The target was a STAS domain-containing protein from Streptomyces.

Target sequence: MNTQPSARVHSYEERGTFVVVVSGEFDMEEQELLLAAWGEAERRNLPVTAVDLSGVTFGDSSFIHGLSQGWLRHRDSGRKLVLAGPLHPRLEMLLDLTGVLEHFDTVASLADALTDSPEEPAG

Starting nanobody, numbered sequentially along the chain: QVQLVESGGGLVQAGGSLRLACIASGRTSRLKMVAWFRQAPGKEREFVAAIRWKGGNTYYGESVKGRFTISRDNAKNTVYLQMNRLKPEDTAVYFCAASKYLYSNPDDPEHYDFWGQGTQVTVSS

Backbone model:
């Protein structure tokens, strides 16, 4: 029986962008790690947070909630949250079918997020 | 899946105008960027223009800047290419392409996941 966390979240700042890297299988236990990353993003108050999802192999409703909370927090503070792929196909389908994917700028890679941050349209 | 269908091609005199349309259908909510490319006989495919599906940022190839305008009508899932002051060297098959991701270099055709069949534009002197 595996009761250990199956996903990891870590963060750092690079070129004026706050970077959050998520990997593994994301479930309810890992939700607090992502919410803590949003708190750190707020404390740093950088204009863009890039979330690298290229290492995520599974997500469920807790992942959807975590991303949605991140989106709301960034919007409410005038900051932008960008997703960096490539997304695992099952994760992409989950985010698309739940209507979450259309709310995000999704760049092809973390490198793309760091070299050319897309401008947010007035909203 | 996403399907892209181009229309509006044809024969026009140099100095004239044409408006191409690219109509997207299917799961268009997954689209992030739409572009036009063109290919003349014996030449490599050339980037013409791109637009973000959301937000509307636009990008243009050197050879068309100032003459062509890309725009979108998301209510109709359609991207337009307005081509003004056409020259014989604009003669090509024009392809619509779409990507599931935003890229910092939108001019690379390998970044596009979906492609239309193309529409011929012929500019006579």
């Amino acid at each position: 029986m595996n009761t250990q966390p199956s996903a990891r979240v870590h963060s750092y700042e690079e070129r004026g962008t706050f970077v959050v890297v998520v990997s593994g299988e994301f479930d309810m236990e890992e939700q607090e790690l992502l919410l803590a990353a949003w708190g750190e993003a707020e404390r740093r108050n950088l204009p863009v947070t890039a979330v690298d999802l290229s290492g995520v192999t599974f997500g469920d409703s807790s992942f959807i909630h975590g991303l949605s909370q991140g989106w709301l927090r960034h919007r409410d503070s005038g900051r932008k949250l960008v997703l960096a792929g490539p997304l695992h196909p099952r994760l992409e389908m989950l985010l698309d079918l739940t209507g979450v994917l259309e709310h995000f700028d999704t760049v092809a890679s973390l490198a793309d997020a760091l070299t050319d941050s897309p401008e947010e349209p007035a909203g | 899946q996403v399907q892209l269908v181009e229309s509006g091609g044809g024969l026009v005199q140099a100095g004239g105008s044409l408006r191409l349309a690219c109509i997207a259908s299917g799961r268009t909510s997954r689209l992030k960027m739409v572009a036009w490319f063109r290919q003349a006989p014996g030449k490599e495919r050339e980037f013409v223009a791109a637009i973000r599906w959301k937000g509307g940022n636009t990008y243009y190839g050197e050879s068309v800047k100032g003459r062509f305008t890309i725009s979108r009508d998301n209510a109709k899932n359609t991207v337009y290419l307005q081509m003004n002051r056409l020259k014989p060297e604009d003669t090509a098959v024009y392809f619509c392409a779409a990507s599931k991701y935003l890229y910092s270099n939108p001019d690379d055709p390998e970044h596009y996941d979906f492609w239309g069949q193309g529409t011929q534009v012929t500019v006579s002197s």

All structures, and all gains and losses in binding reported here, were computed rather than measured.

The first candidate made the binder edits R27K, R30K and R52K, replacing arginines that formed salt bridges with target Asp96, Glu92 and Asp105, respectively. Predicted binding came out weaker than for the starting design, which remained the current lead. No reliable pose emerged. Charge was conserved, so arginine's reach or broader hydrogen bonding may have mattered somewhere among these positions.

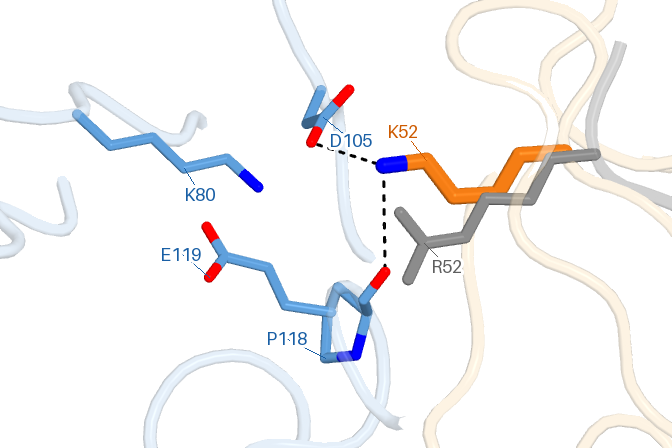
R52K near target Lys80 and Asp105, with the old side chain gray, the new one orange and target residues blue. Dashes in these pictures mark polar contacts in a single prediction; some don't hold up in repeat predictions, and the text doesn't count them.

The next candidate combined R52Y, K54R, G55L and S104L. In CDR2, Arg52 paired with target Asp105, Lys54 grazed target Glu102 and His103, and Gly55 had no steady partner; in CDR3, Ser104 hydrogen-bonded to target Asp112. The computed verdict was much worse binding. The binder could not be placed confidently, perhaps because it had lost both a positive charge and a hydroxyl facing acidic residues.

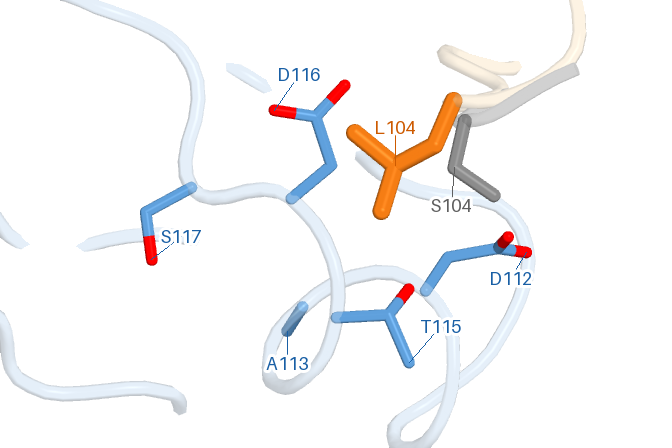
S104L, laid onto the earlier pose, near target Asp112, Thr115 and Asp116.

R52K, L102I and Y103D followed. Besides the Arg52 salt bridge, these involved Leu102, whose backbone hydrogen-bonded to that of target Thr106 and Ala108, and Tyr103, which rested on that alanine. This candidate was predicted to underperform the current lead. Its pose was uncertain. Isoleucine's branching might have disturbed the backbone pairing, or aspartate might have been repelled by the acidic surface.

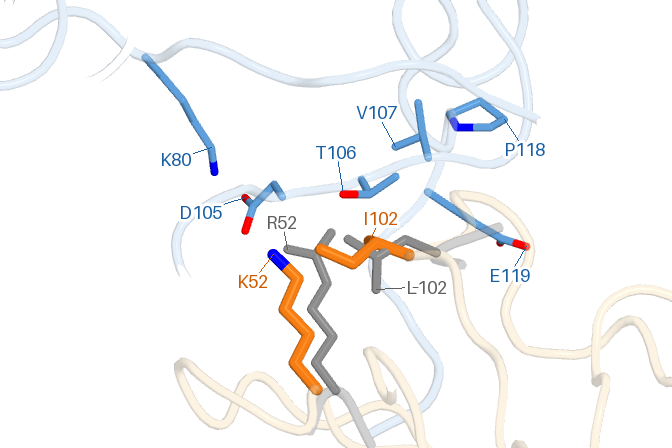
L102I and R52K near target Asp105, Thr106 and Val107.

R27W, M33A and K54R replaced the CDR1 arginine paired with target Asp96, a methionine without steady contacts, and the loosely engaged CDR2 lysine. Together they strengthened predicted binding, and this became the current lead. Trp27 lay against target Asp96 and hydrogen-bonded to it, while Ala33 made no steady contact. Arg54 bridged to target Asp105 and hydrogen-bonded to the backbone of target Glu102 and His103. Its guanidinium, able to serve several acceptors at once, was a plausible contributor.

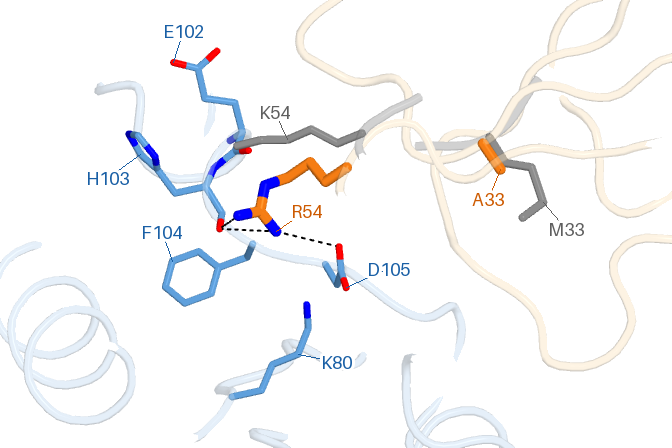
K54R and M33A with target Glu102, His103, Phe104 and Asp105.

Next came R30L, Y101Q and S104R. Arg30 paired with target Glu92, and Ser104 bonded to target Asp112. Tyr101 lay across target Pro86 and Thr106 to Ala108, hydrogen-bonding to the backbone of target Leu87. The modelled result was severe impairment. No dependable pose was found; glutamine probably could not replace the ring's broad surface, though the other edits also removed contacts.

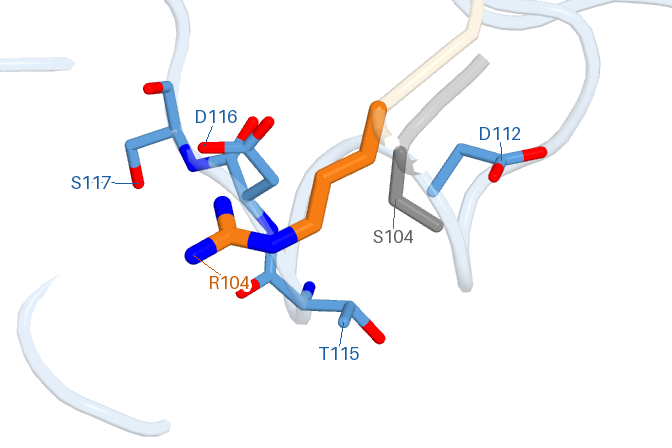
S104R, laid onto the earlier pose, near target Asp112, Thr115 and Asp116.

W27R and A33M restored starting residues, alongside N57S and Y103H. Trp27 had contacted target Asp96, Ala33 nothing steadily, Asn57 target Glu119, and Tyr103 target Ala108. Binding was computed to be weaker than for the current lead. Arg27 regained its salt bridge, but Ser57 lost the hydrogen bond to Glu119 and His103 of the binder only skimmed the target. Binder Arg30, Arg54 and Ser104 also shed contacts, suggesting a generally looser fit.

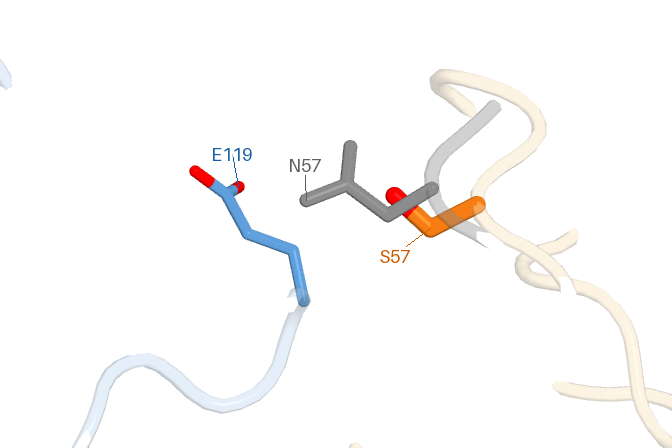
N57S beside target Glu119.

N57L, L102F and Y103W altered that same asparagine, the leucine lying against target Asp105 to Val107, and the tyrosine on target Ala108. Predicted binding worsened sharply. With no trustworthy pose, the cause remained open, but larger rings may have crowded the paired backbones.

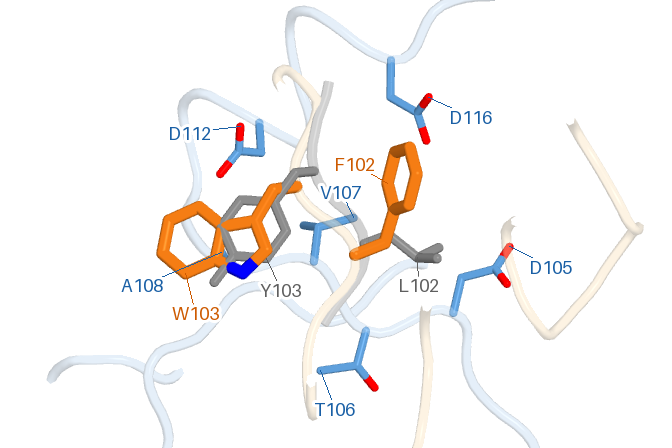
L102F and Y103W near target Asp105 to Ala108.

Another candidate carried W27R, S29G, R30Y and S99A. Trp27 and Ser29 hydrogen-bonded to target Asp96, Arg30 paired with target Glu92, and Ser99 had no steady partner. It outperformed the current lead in the predictions and replaced it. Arg27 bridged to Asp96 again, Gly29 made only glancing contact, and Ala99 stayed unengaged. Tyr30 spread over target Glu92, Asp96 and Leu101, and binder Lys32 settled against target Thr106. The ring's wider coverage may have outweighed the lost salt bridge.

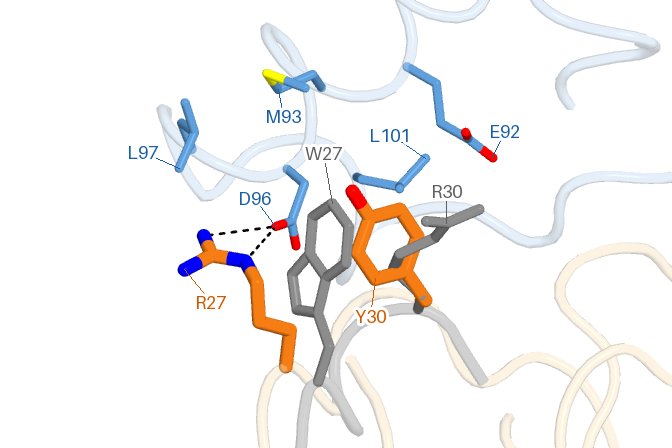
R30Y and W27R with target Glu92, Met93, Asp96 and Leu101.

R27T, K100R and S104T changed the residues bound to target Asp96, Glu92 and Asp112, respectively. Their computed effect was to weaken binding. Arg100 kept its salt bridge, but Thr27 lost touch and Thr104 retained only the backbone hydrogen bond. Binder Tyr30 also left target Leu101. These losses apparently outweighed a bond gained between binder Arg54 and the backbone of target Glu102.

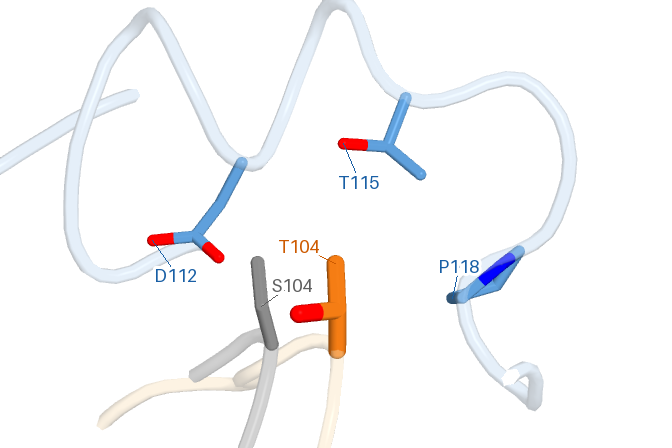
S104T near target Asp112 and Thr115.

Y30R, Y101F and L102H altered the CDR1 ring over target Leu101, the tyrosine bonded to target Leu87, and the leucine against target Asp105 and Val107. The prediction was a large impairment. No convincing pose formed. Phenylalanine lacked the hydroxyl for the Leu87 bond, but its effect could not be separated from the other edits.

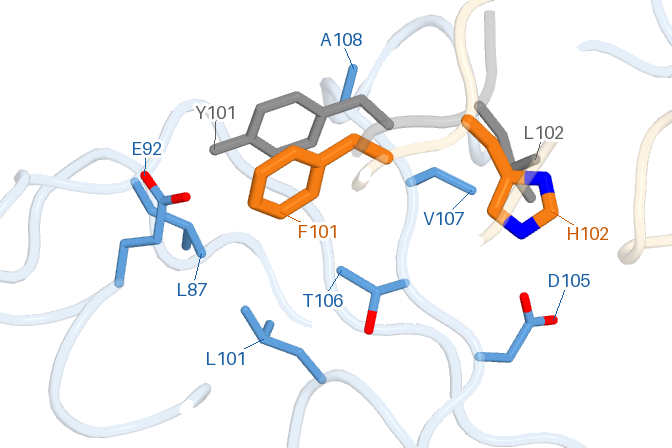
Y101F and L102H near target Leu87 and Asp105 to Ala108.

R27P, Y30P and G55V replaced the partner of target Asp96, the neighboring CDR1 ring and an unengaged glycine. Modelled binding came out weaker than for the current lead. Pro27 made no steady contact, Pro30 kept target Asp96 and Leu101 but lost Glu92, and Val55 brushed target Lys80 and Asp105. The prolines probably cost reach, and may have constrained the loop.

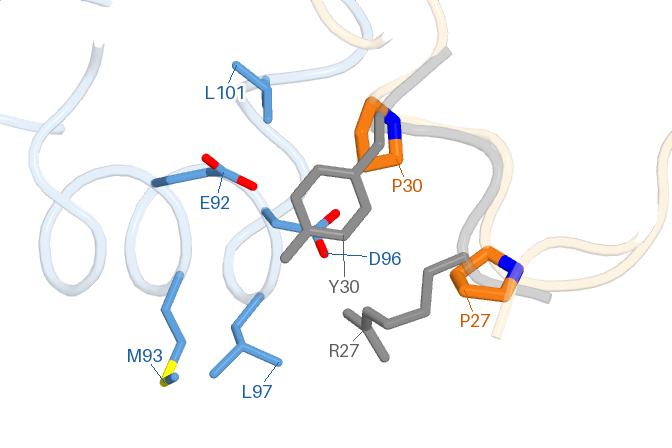
Y30P and R27P near target Glu92, Asp96 and Leu101.

G29S, Y30R and G55D changed the glycine skimming target Asp96, the tyrosine covering target Glu92, Asp96 and Leu101, and the same CDR2 glycine. Binding worsened greatly in the model. Ser29 made only faint contact, Arg30 traded the ring's coverage for a salt bridge to Glu92, and binder Lys32 left target Thr106. Asp55 sat close to target Asp105, so repulsion likely compounded the lost packing.

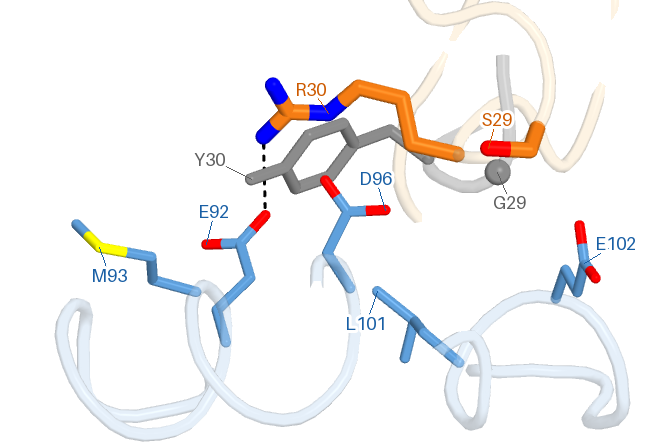
Y30R and G29S near target Glu92, Asp96 and Glu102.

L31I, G55S and G56Q changed CDR1 and CDR2 residues without steady target contacts. This candidate was predicted to outperform the current lead and took its place. The new residues made no steady contacts either, so their contacts did not explain the gain; an effect on loop shape was possible.

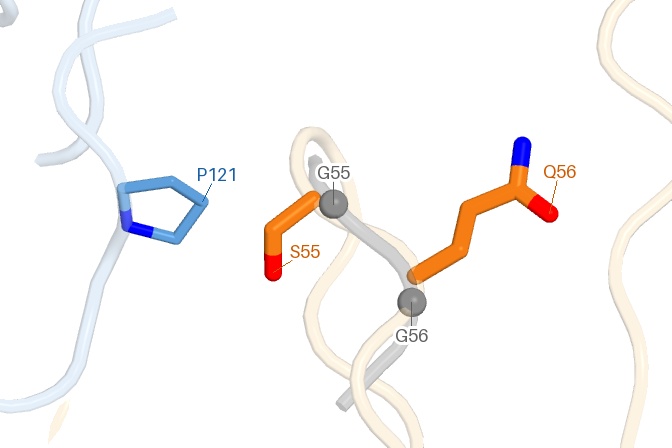
G55S and G56Q with target Pro121.

Y30V, K32T and Y101T replaced both tyrosines contacting target Glu92, plus the lysine hydrogen-bonded to the backbone of target Leu101 and Phe104. They weakened predicted binding drastically. The pose was unresolved; these short, branched side chains probably could not span the same distances.

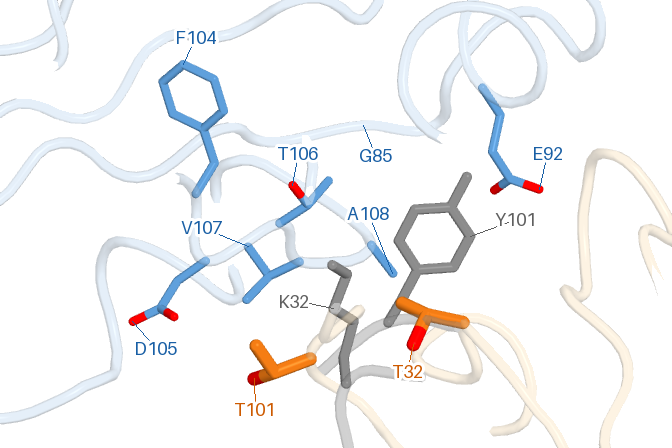
Y101T and K32T near target Glu92 and Phe104 to Ala108.

Y30R, Y101M and Y103N removed the rings lying on target Leu101, Pro86 and Ala108, respectively. The computed verdict was major impairment. Again the binder had no reliable placement, consistent with flexible or small side chains substituting poorly for flat aromatic surfaces.

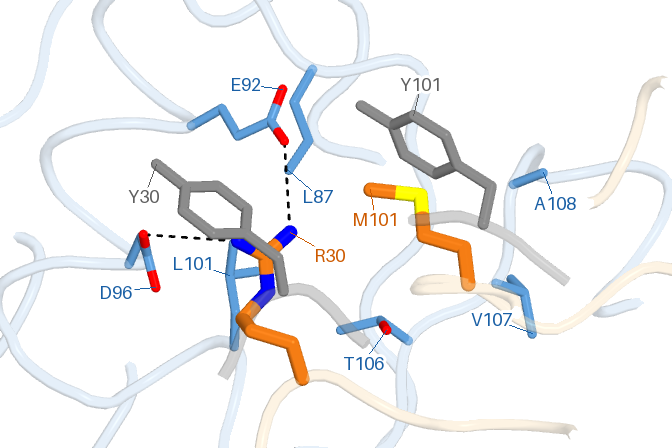
Y101M and Y30R near target Leu87, Glu92 and Leu101.

The best design carried S29G, R30Y, L31I, M33A, K54R, G55S, G56Q and S99A. Its predicted binding was far better than at the start, with moderate confidence in the interface.

Final sequence: QVQLVESGGGLVQAGGSLRLACIASGRTGYIKAVAWFRQAPGKEREFVAAIRWRSQNTYYGESVKGRFTISRDNAKNTVYLQMNRLKPEDTAVYFCAAAKYLYSNPDDPEHYDFWGQGTQVTVSS

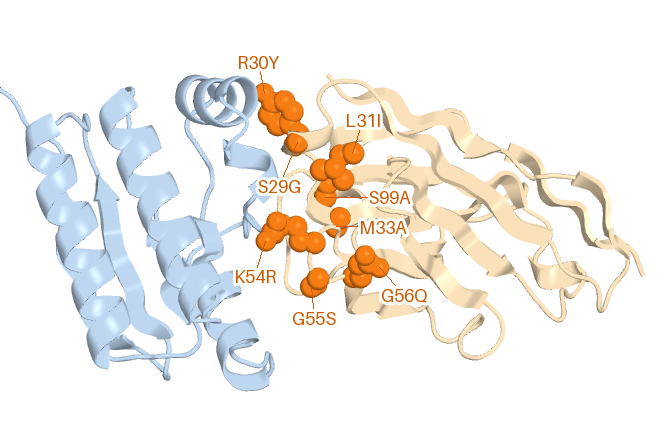
The final complex, with the target pale blue, the binder pale orange and side chains differing from the start as orange spheres.

Overall, the predictions favored positive charges facing this acidic target: binder Arg27 at Asp96, Lys100 at Glu92, Arg54 at Asp105, and Arg52, whose partner in the final model was Asp116. Tryptophan also served at position 27. Binder Lys32 supplied the reach to bond with the target backbone at Leu101 and Phe104.

They also favored tyrosine at binder position 30, over target Glu92, Asp96 and Leu101, and an intact CDR3 stretch: Tyr101 for packing and hydrogen bonding, Leu102 for backbone pairing with target Thr106 and Ala108, Tyr103 on that alanine, and a small serine at 104 for target Asp112. They disfavored candidates that altered this stretch, replaced Arg52, put prolines in CDR1 or added acidic residues near the target's own. Because edits always came in groups, each single-position preference remained an inference.